# Mutating an antibody Fv against phosphonoacetate hydrolase

Target, phosphonoacetate hydrolase (possibly a single domain): MPTVPACPQCGLENTYVDGAMWICADCGFEWSAGDAAADTTVVRDSNGNVLQAGDTVTVIKDLKVKGSSIPLKQGTVIRNIRLVEDDAEHIEGNSEKIKGLVLKTCFLRKA

Starting Fv, numbered sequentially along each chain: VH: QVQLKESGPGLVAPSQSLSITCTVSGFSLTDYDVHWVRQPPGKGLEWLGVIDHDGDTYYNSALMSRLSINRDNSKSQVFLKLNSLQTDDTAIYYCARNIGNGSWSLAYWGQGTLVTVSA VL: DIQMTQSPASLSASVGETVTITCRASENVKRYLAWYQHKQGKSPQLLVYNVYYLAEGVPSRFSGSGSGTQFSLKINSLQPEDFGSYYCQHDLNNVITFGGGTKLEIK

All structures and binding effects described here are predicted by computation rather than measured.

## Round 1: VH H53Y + VH S103N

Built from the starting design, this variant is the stronger predicted binder and becomes the reference. In CDR-H2, VH Y53 still lies against target G67, S68 and S69 but gives up histidine's hydrogen bond to target K64. VH 103 only grazes target K66, before and after. New hydrogen bonds from VH N101 to the target backbone at G100 and V102 may explain the gain, though neither mutation is tested alone.

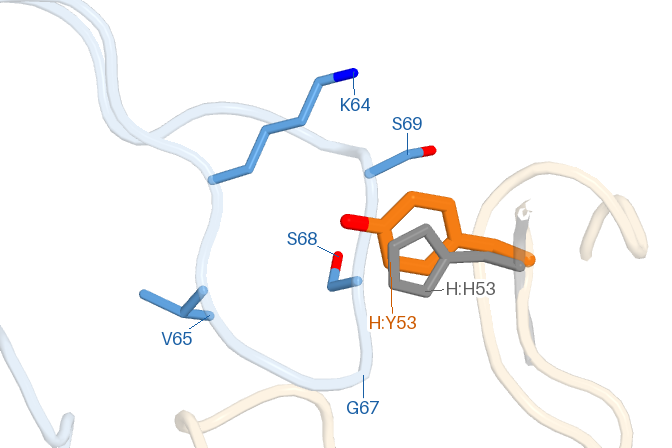
VH H53Y near target K64 and G67–S69, with the old side chain overlaid in gray, the new one in orange and target residues in blue. Dashes in these pictures mark polar contacts in a single prediction; the text follows the consensus of the predictions, so the two can differ.

## Round 2: VL D91E

Where VL D91E is made, predicted affinity slips, so the reference stays. This CDR-L3 position trades a backbone hydrogen bond to target K66 for a salt bridge. However, VH N101 loses its hydrogen bonds, as does VL N28 with target D86, and these losses may outweigh the charge pair.

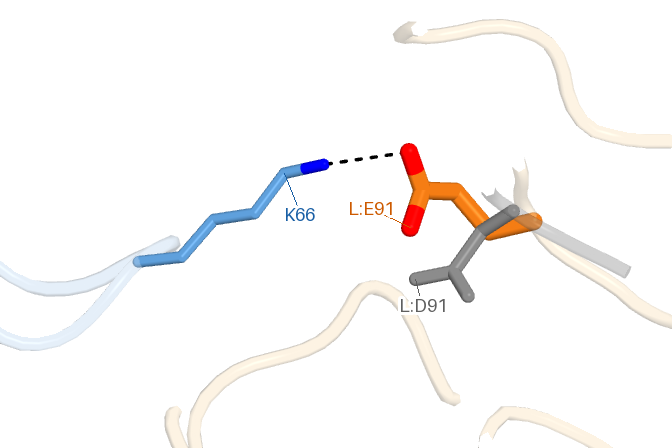
VL D91E beside target K66.

## Round 3: VH N98D

If VH N98D were made, binding would probably improve, and we carry it forward. This CDR-H3 residue loses its hydrogen bond to the target G67 backbone but stays against that glycine. VH D33 gains a backbone bond there, while some hydrogen bonds elsewhere disappear. A negative charge may suit a target loop bearing K64 and K66, although VH D98 forms no salt bridge.

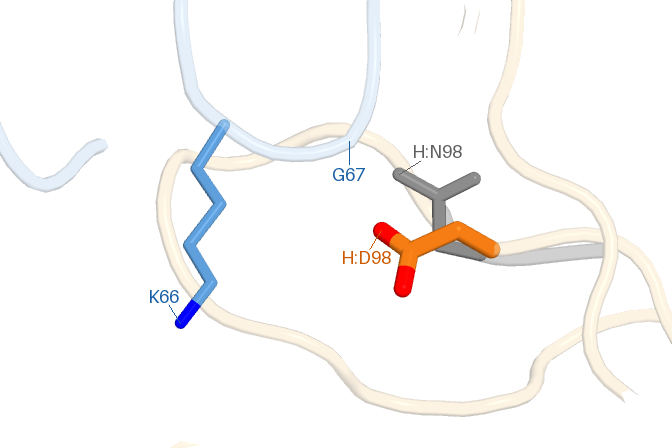
VH N98D near target K66 and G67, with the old binder overlaid on the new pose.

## Round 4: VL N50D

Introduced into the reference, VL N50D sharply compromises predicted affinity and is dropped. In CDR-L2, asparagine hydrogen-bonds to the target G100 backbone; with aspartate, no reliable complex emerges. Aspartate lacks the amide's hydrogen-bond donor and brings negative charge near target E92, both plausible causes.

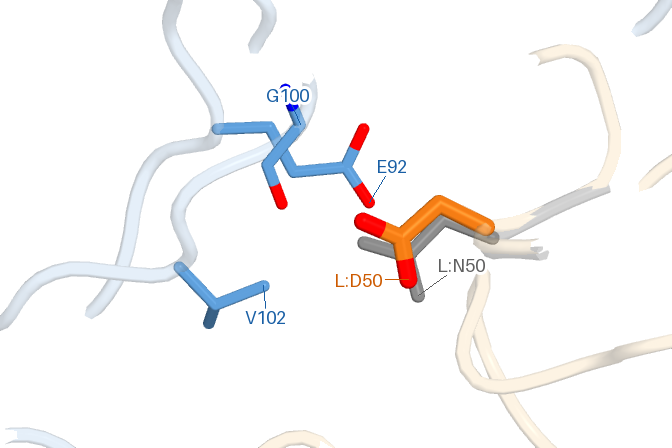
VL N50D laid onto the earlier pose, near target E92, G100 and V102.

## Round 5: VL Y49F + VL Y52F + VL D91E

This variant is predicted to bind more strongly and replaces the reference. Framework residue VL 49 exchanges a hydrogen bond to the target K99 backbone for packing against that lysine. VL F52 settles against target R82, where tyrosine had no steady contact. VL 91 pairs with target K66 as either acid, and VL N50 and VL Y53 gain contacts with target E92.

Phenyl rings suit the long hydrocarbon stems of lysine and arginine. Since VL D91E alone fared worse on an earlier reference, the rings may supply the benefit, but this is not isolated.

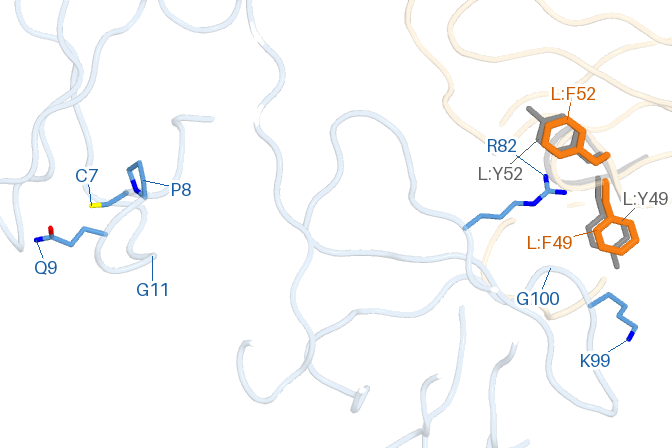
VL Y49F and VL Y52F with target R82, K99 and G100.

## Round 6: VH G102F + VL R31D + VL N50I

With these mutations, predicted affinity falls steeply, and the reference holds. No dependable pose remains, so we reason from the old contacts. Phenylalanine may crowd the backbone bond between VH G102 and target K66. VL R31D turns a salt-bridge partner of target E92 into a like charge, and isoleucine cannot reproduce the side-chain hydrogen bonding of VL N50.

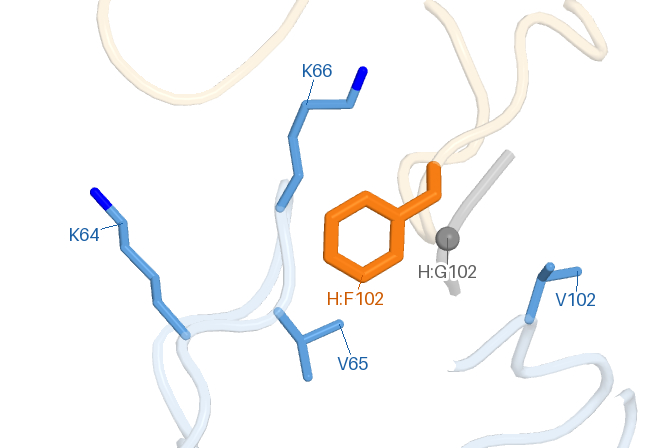
VH G102F near target K64, V65, K66 and V102.

## Round 7: VL Y53F + VL N94Q

If this pair were introduced, binding would probably weaken, so we leave it out. VL F53 keeps tyrosine's contacts with target K99 and G100 but loses target E92. In CDR-L3, VL N94 hydrogen-bonds to target K66, which the longer glutamine merely brushes. Either loss could account for the result.

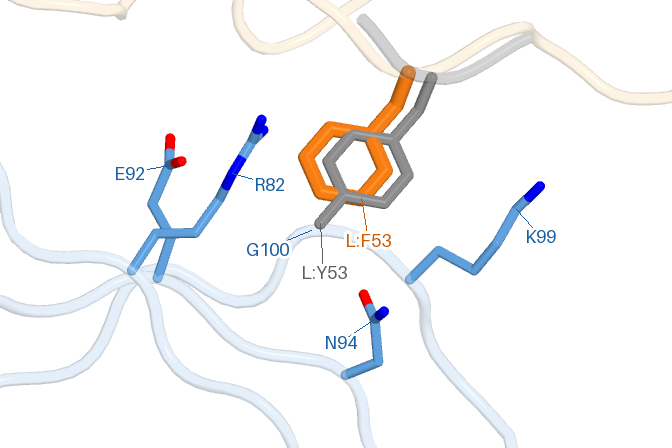
VL Y53F among target R82, E92, N94, K99 and G100.

## Round 8: VH Y53V + VL Y53S

Together these give a much lower predicted affinity and are set aside. VH Y53 covers target K64 and G67–S69, while VL Y53 covers target E92, K99 and G100. Valine and serine are probably too small to fill those surfaces, and the model finds no convincing binding mode.

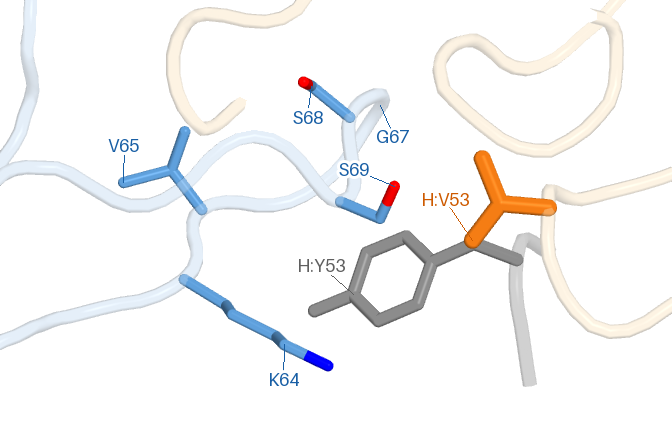
VH Y53V beside target K64, V65 and G67–S69.

## Round 9: VH D31S + VH D33S + VL F52L

This variant is a weaker predicted binder than the reference, which stands. Both CDR-H1 serines preserve the backbone hydrogen bonds to target G67–S69, though VH 33 loses its packing against target G67. VL L52 still meets target R82. The contacts change too little to explain much; reduced negative charge near the target's lysines or loss of the flat ring may matter.

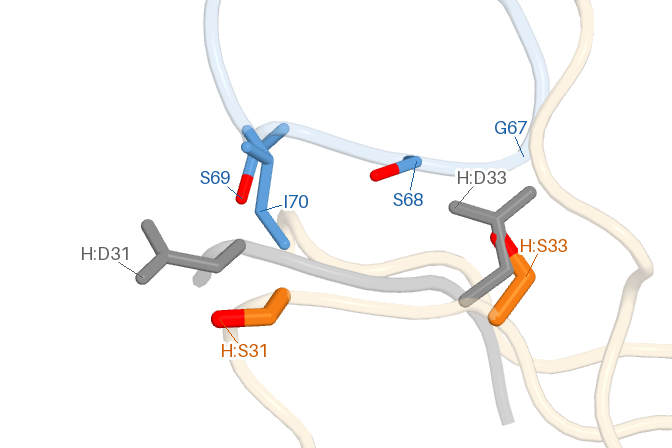
VH D31S and VH D33S along target G67–I70.

## Round 10: VH Y53H + VH G102E + VL F52H

Here predicted affinity drops sharply, leaving the reference unchanged. VH H53 retains target S68 and S69 but loses target K64 and G67. VH E102 touches target V102 instead of bonding to the target K66 backbone, and neighboring VH N101 loses its hydrogen bonds. VL H52 adds a hydrogen bond to target R82, apparently too little to offset the disturbed VH contacts.

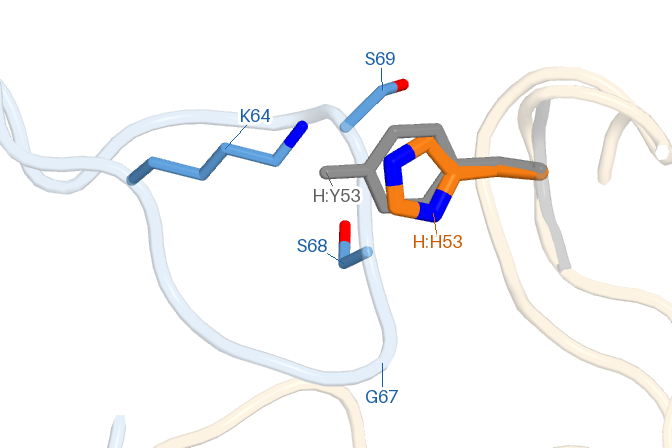
VH Y53H near target K64 and G67–S69, with the old binder overlaid on the new pose.

## Round 11: VL R31Y + VL Y32F

Were these CDR-L1 mutations made, binding would be expected to suffer, so they are not kept. VL R31 forms a salt bridge with target E92 and a hydrogen bond to the target L83 backbone, but sits close to the like-charged target R82. Tyrosine replaces all this with packing against target V84 and V102, while VL 32 loses its own contact with target V102. The new packing seemingly does not repay the losses.

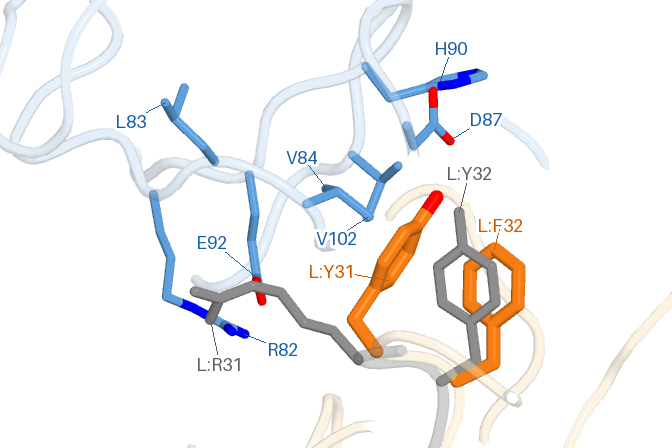
VL R31Y and VL Y32F near target R82, L83, V84, E92 and V102.

## Round 12: VH Y53D + VH G102L + VL F52R

This combination severely compromises predicted affinity, yields no trustworthy pose and is discarded. It removes the VH 53 ring from target G67–S69, adds bulk where VH G102 meets the target K66 backbone, and sets a positive charge beside target R82. Any of these could be responsible.

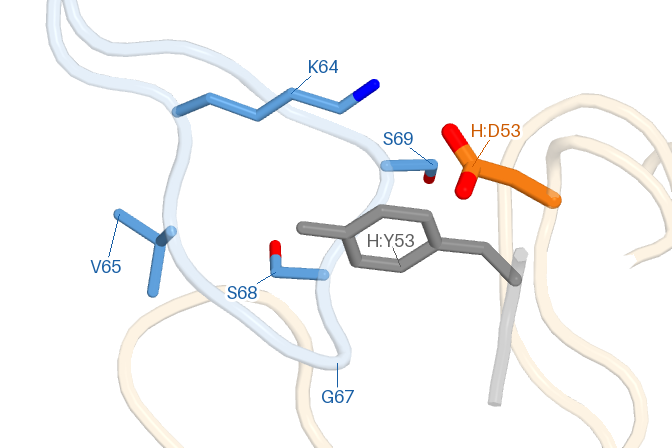
VH Y53D beside target K64, V65 and G67–S69.

## Round 13: VH Y32H + VL F49G + VL E91D

The variant is a far weaker predicted binder, with no credible complex, so the reference remains. Histidine offers target S68 and I70 a smaller, more polar ring, and glycine removes the side chain resting against target K99. Aspartate at VL 91 has paired with target K66 before, making it the least likely cause.

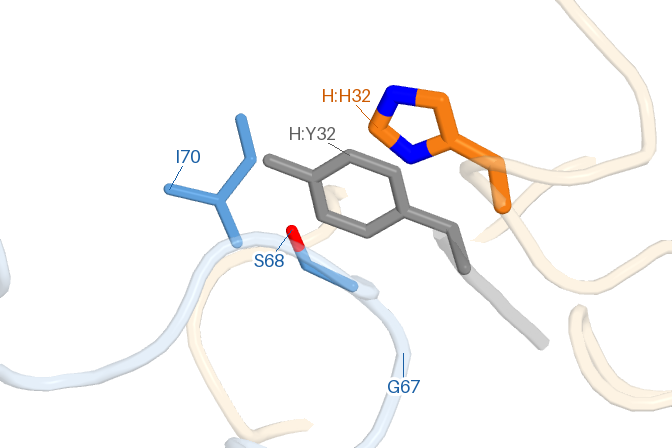
VH Y32H near target G67, S68 and I70.

## Round 14: VH D31G + VH N103Q + VL Y53R

Where these are made, predicted affinity plunges, and we keep the reference. VH G31 holds its backbone bonds but loses target I70, while VH 103 stays marginal. VL R53 gains a salt bridge to target E92 and a hydrogen bond to target N94, but leaves target K99. The whole pose shifts, suggesting that the new polar contacts come at a cost to overall fit.

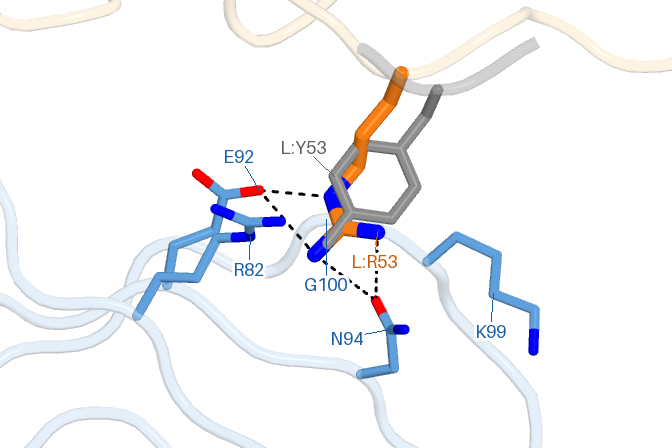
VL Y53R among target R82, E92, N94, K99 and G100.

## Round 15: VH D33G + VH W104I + VL N50D

If these were introduced, binding would probably be badly compromised, so none is retained. The Fv no longer docks reliably. VH D33 loses the side chain beside target G67, and VH W104 loses the broad ring against target K66. VL N50D, already very damaging alone, may be explanation enough.

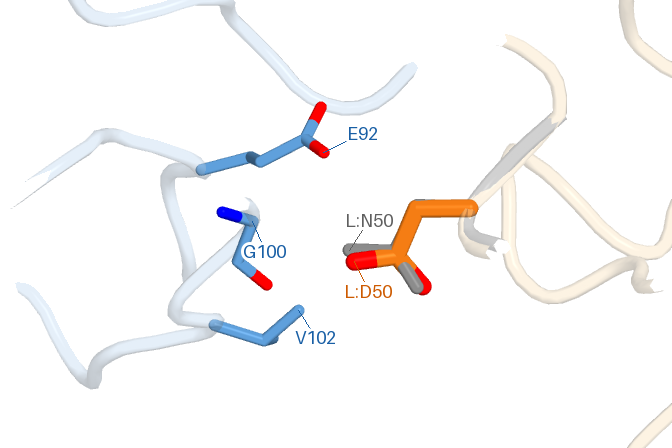
VL N50D laid onto the earlier pose, beside target E92, G100 and V102.

## Round 16: VL R31A + VL Y32A + VL L54K

These mutations improve predicted affinity and give a new reference. VL A31 gives up arginine's polar bonds and simply touches target V84, VL A32 leaves target V102, and VL K54 newly skims target K99. VL Y53 now reaches target R82, although VL N50 loses its hydrogen bond to target E92.

Relieving repulsion from target R82 may help, but round 11 also removed the arginine and fared worse. Small side chains may let the loop sit better, or VL L54K may contribute.

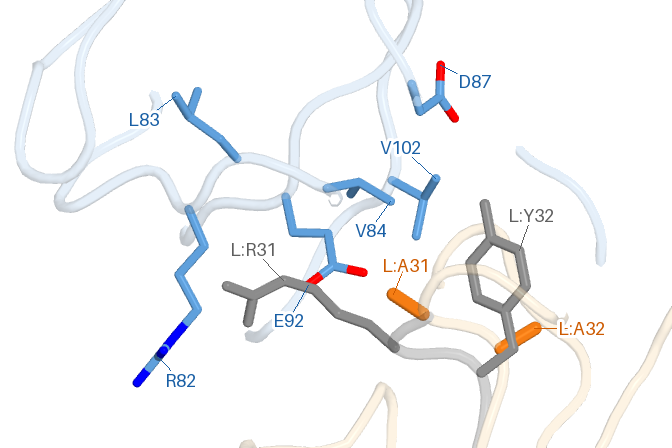
VL R31A and VL Y32A near target R82, L83, V84, E92 and V102.

## Round 17: VH Y32F + VL F49Y + VL N50D

This variant is predicted to bind far more weakly, lacks a reliable pose and is not adopted. VH Y32F keeps a ring for target S68 and I70, and VL F49Y restores a tyrosine previously tolerated beside target K99. Suspicion again falls on VL N50D and the likely loss of its bond to target G100.

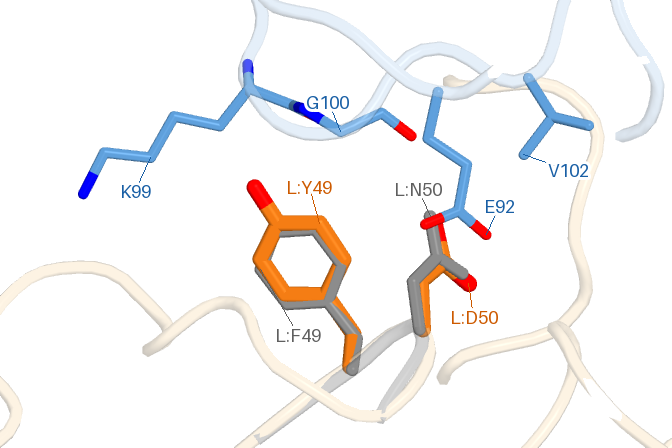
VL N50D and VL F49Y laid onto the earlier pose, near target E92, K99, G100 and V102.

## The final design

The best design comes from round 16 and is predicted to bind far better than the start. It carries VH H53Y + N98D + S103N and VL R31A + Y32A + Y49F + Y52F + L54K + D91E.

Final sequence: VH: QVQLKESGPGLVAPSQSLSITCTVSGFSLTDYDVHWVRQPPGKGLEWLGVIDYDGDTYYNSALMSRLSINRDNSKSQVFLKLNSLQTDDTAIYYCARDIGNGNWSLAYWGQGTLVTVSA VL: DIQMTQSPASLSASVGETVTITCRASENVKAALAWYQHKQGKSPQLLVFNVFYKAEGVPSRFSGSGSGTQFSLKINSLQPEDFGSYYCQHELNNVITFGGGTKLEIK

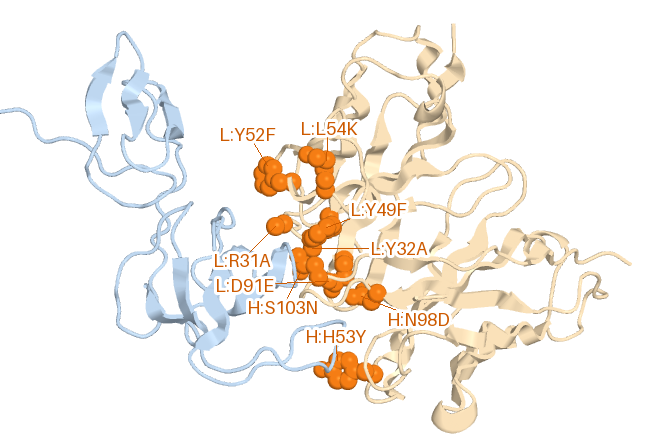
The final complex, with the target in pale blue, the binder in pale orange and mutated side chains as orange spheres.

## What this target wants

Along target K66–I70, the predictions favor backbone hydrogen bonds from VH T30, D31, D33 and G102, with aromatic cover from VH Y32, Y53 and W104. They favor aspartate at VH 98, and an acid at VL 91 and asparagine at VL 94 to engage target K66.

Across target R82, E92 and K99–V102, they favor rings at VL 49, 52 and 53, with VL N50 and VH N101 bonding to the target backbone. Alanines at VL 31 and 32, near target V84 and V102, fare better than the bulky residues tried.

The clearest predicted liability is aspartate at VL 50. Replacing VH G102 or either Y53 also looks unfavorable, though those changes were tested only in combination. An added salt bridge or hydrogen bond is no guarantee of a predicted gain when contacts elsewhere are lost.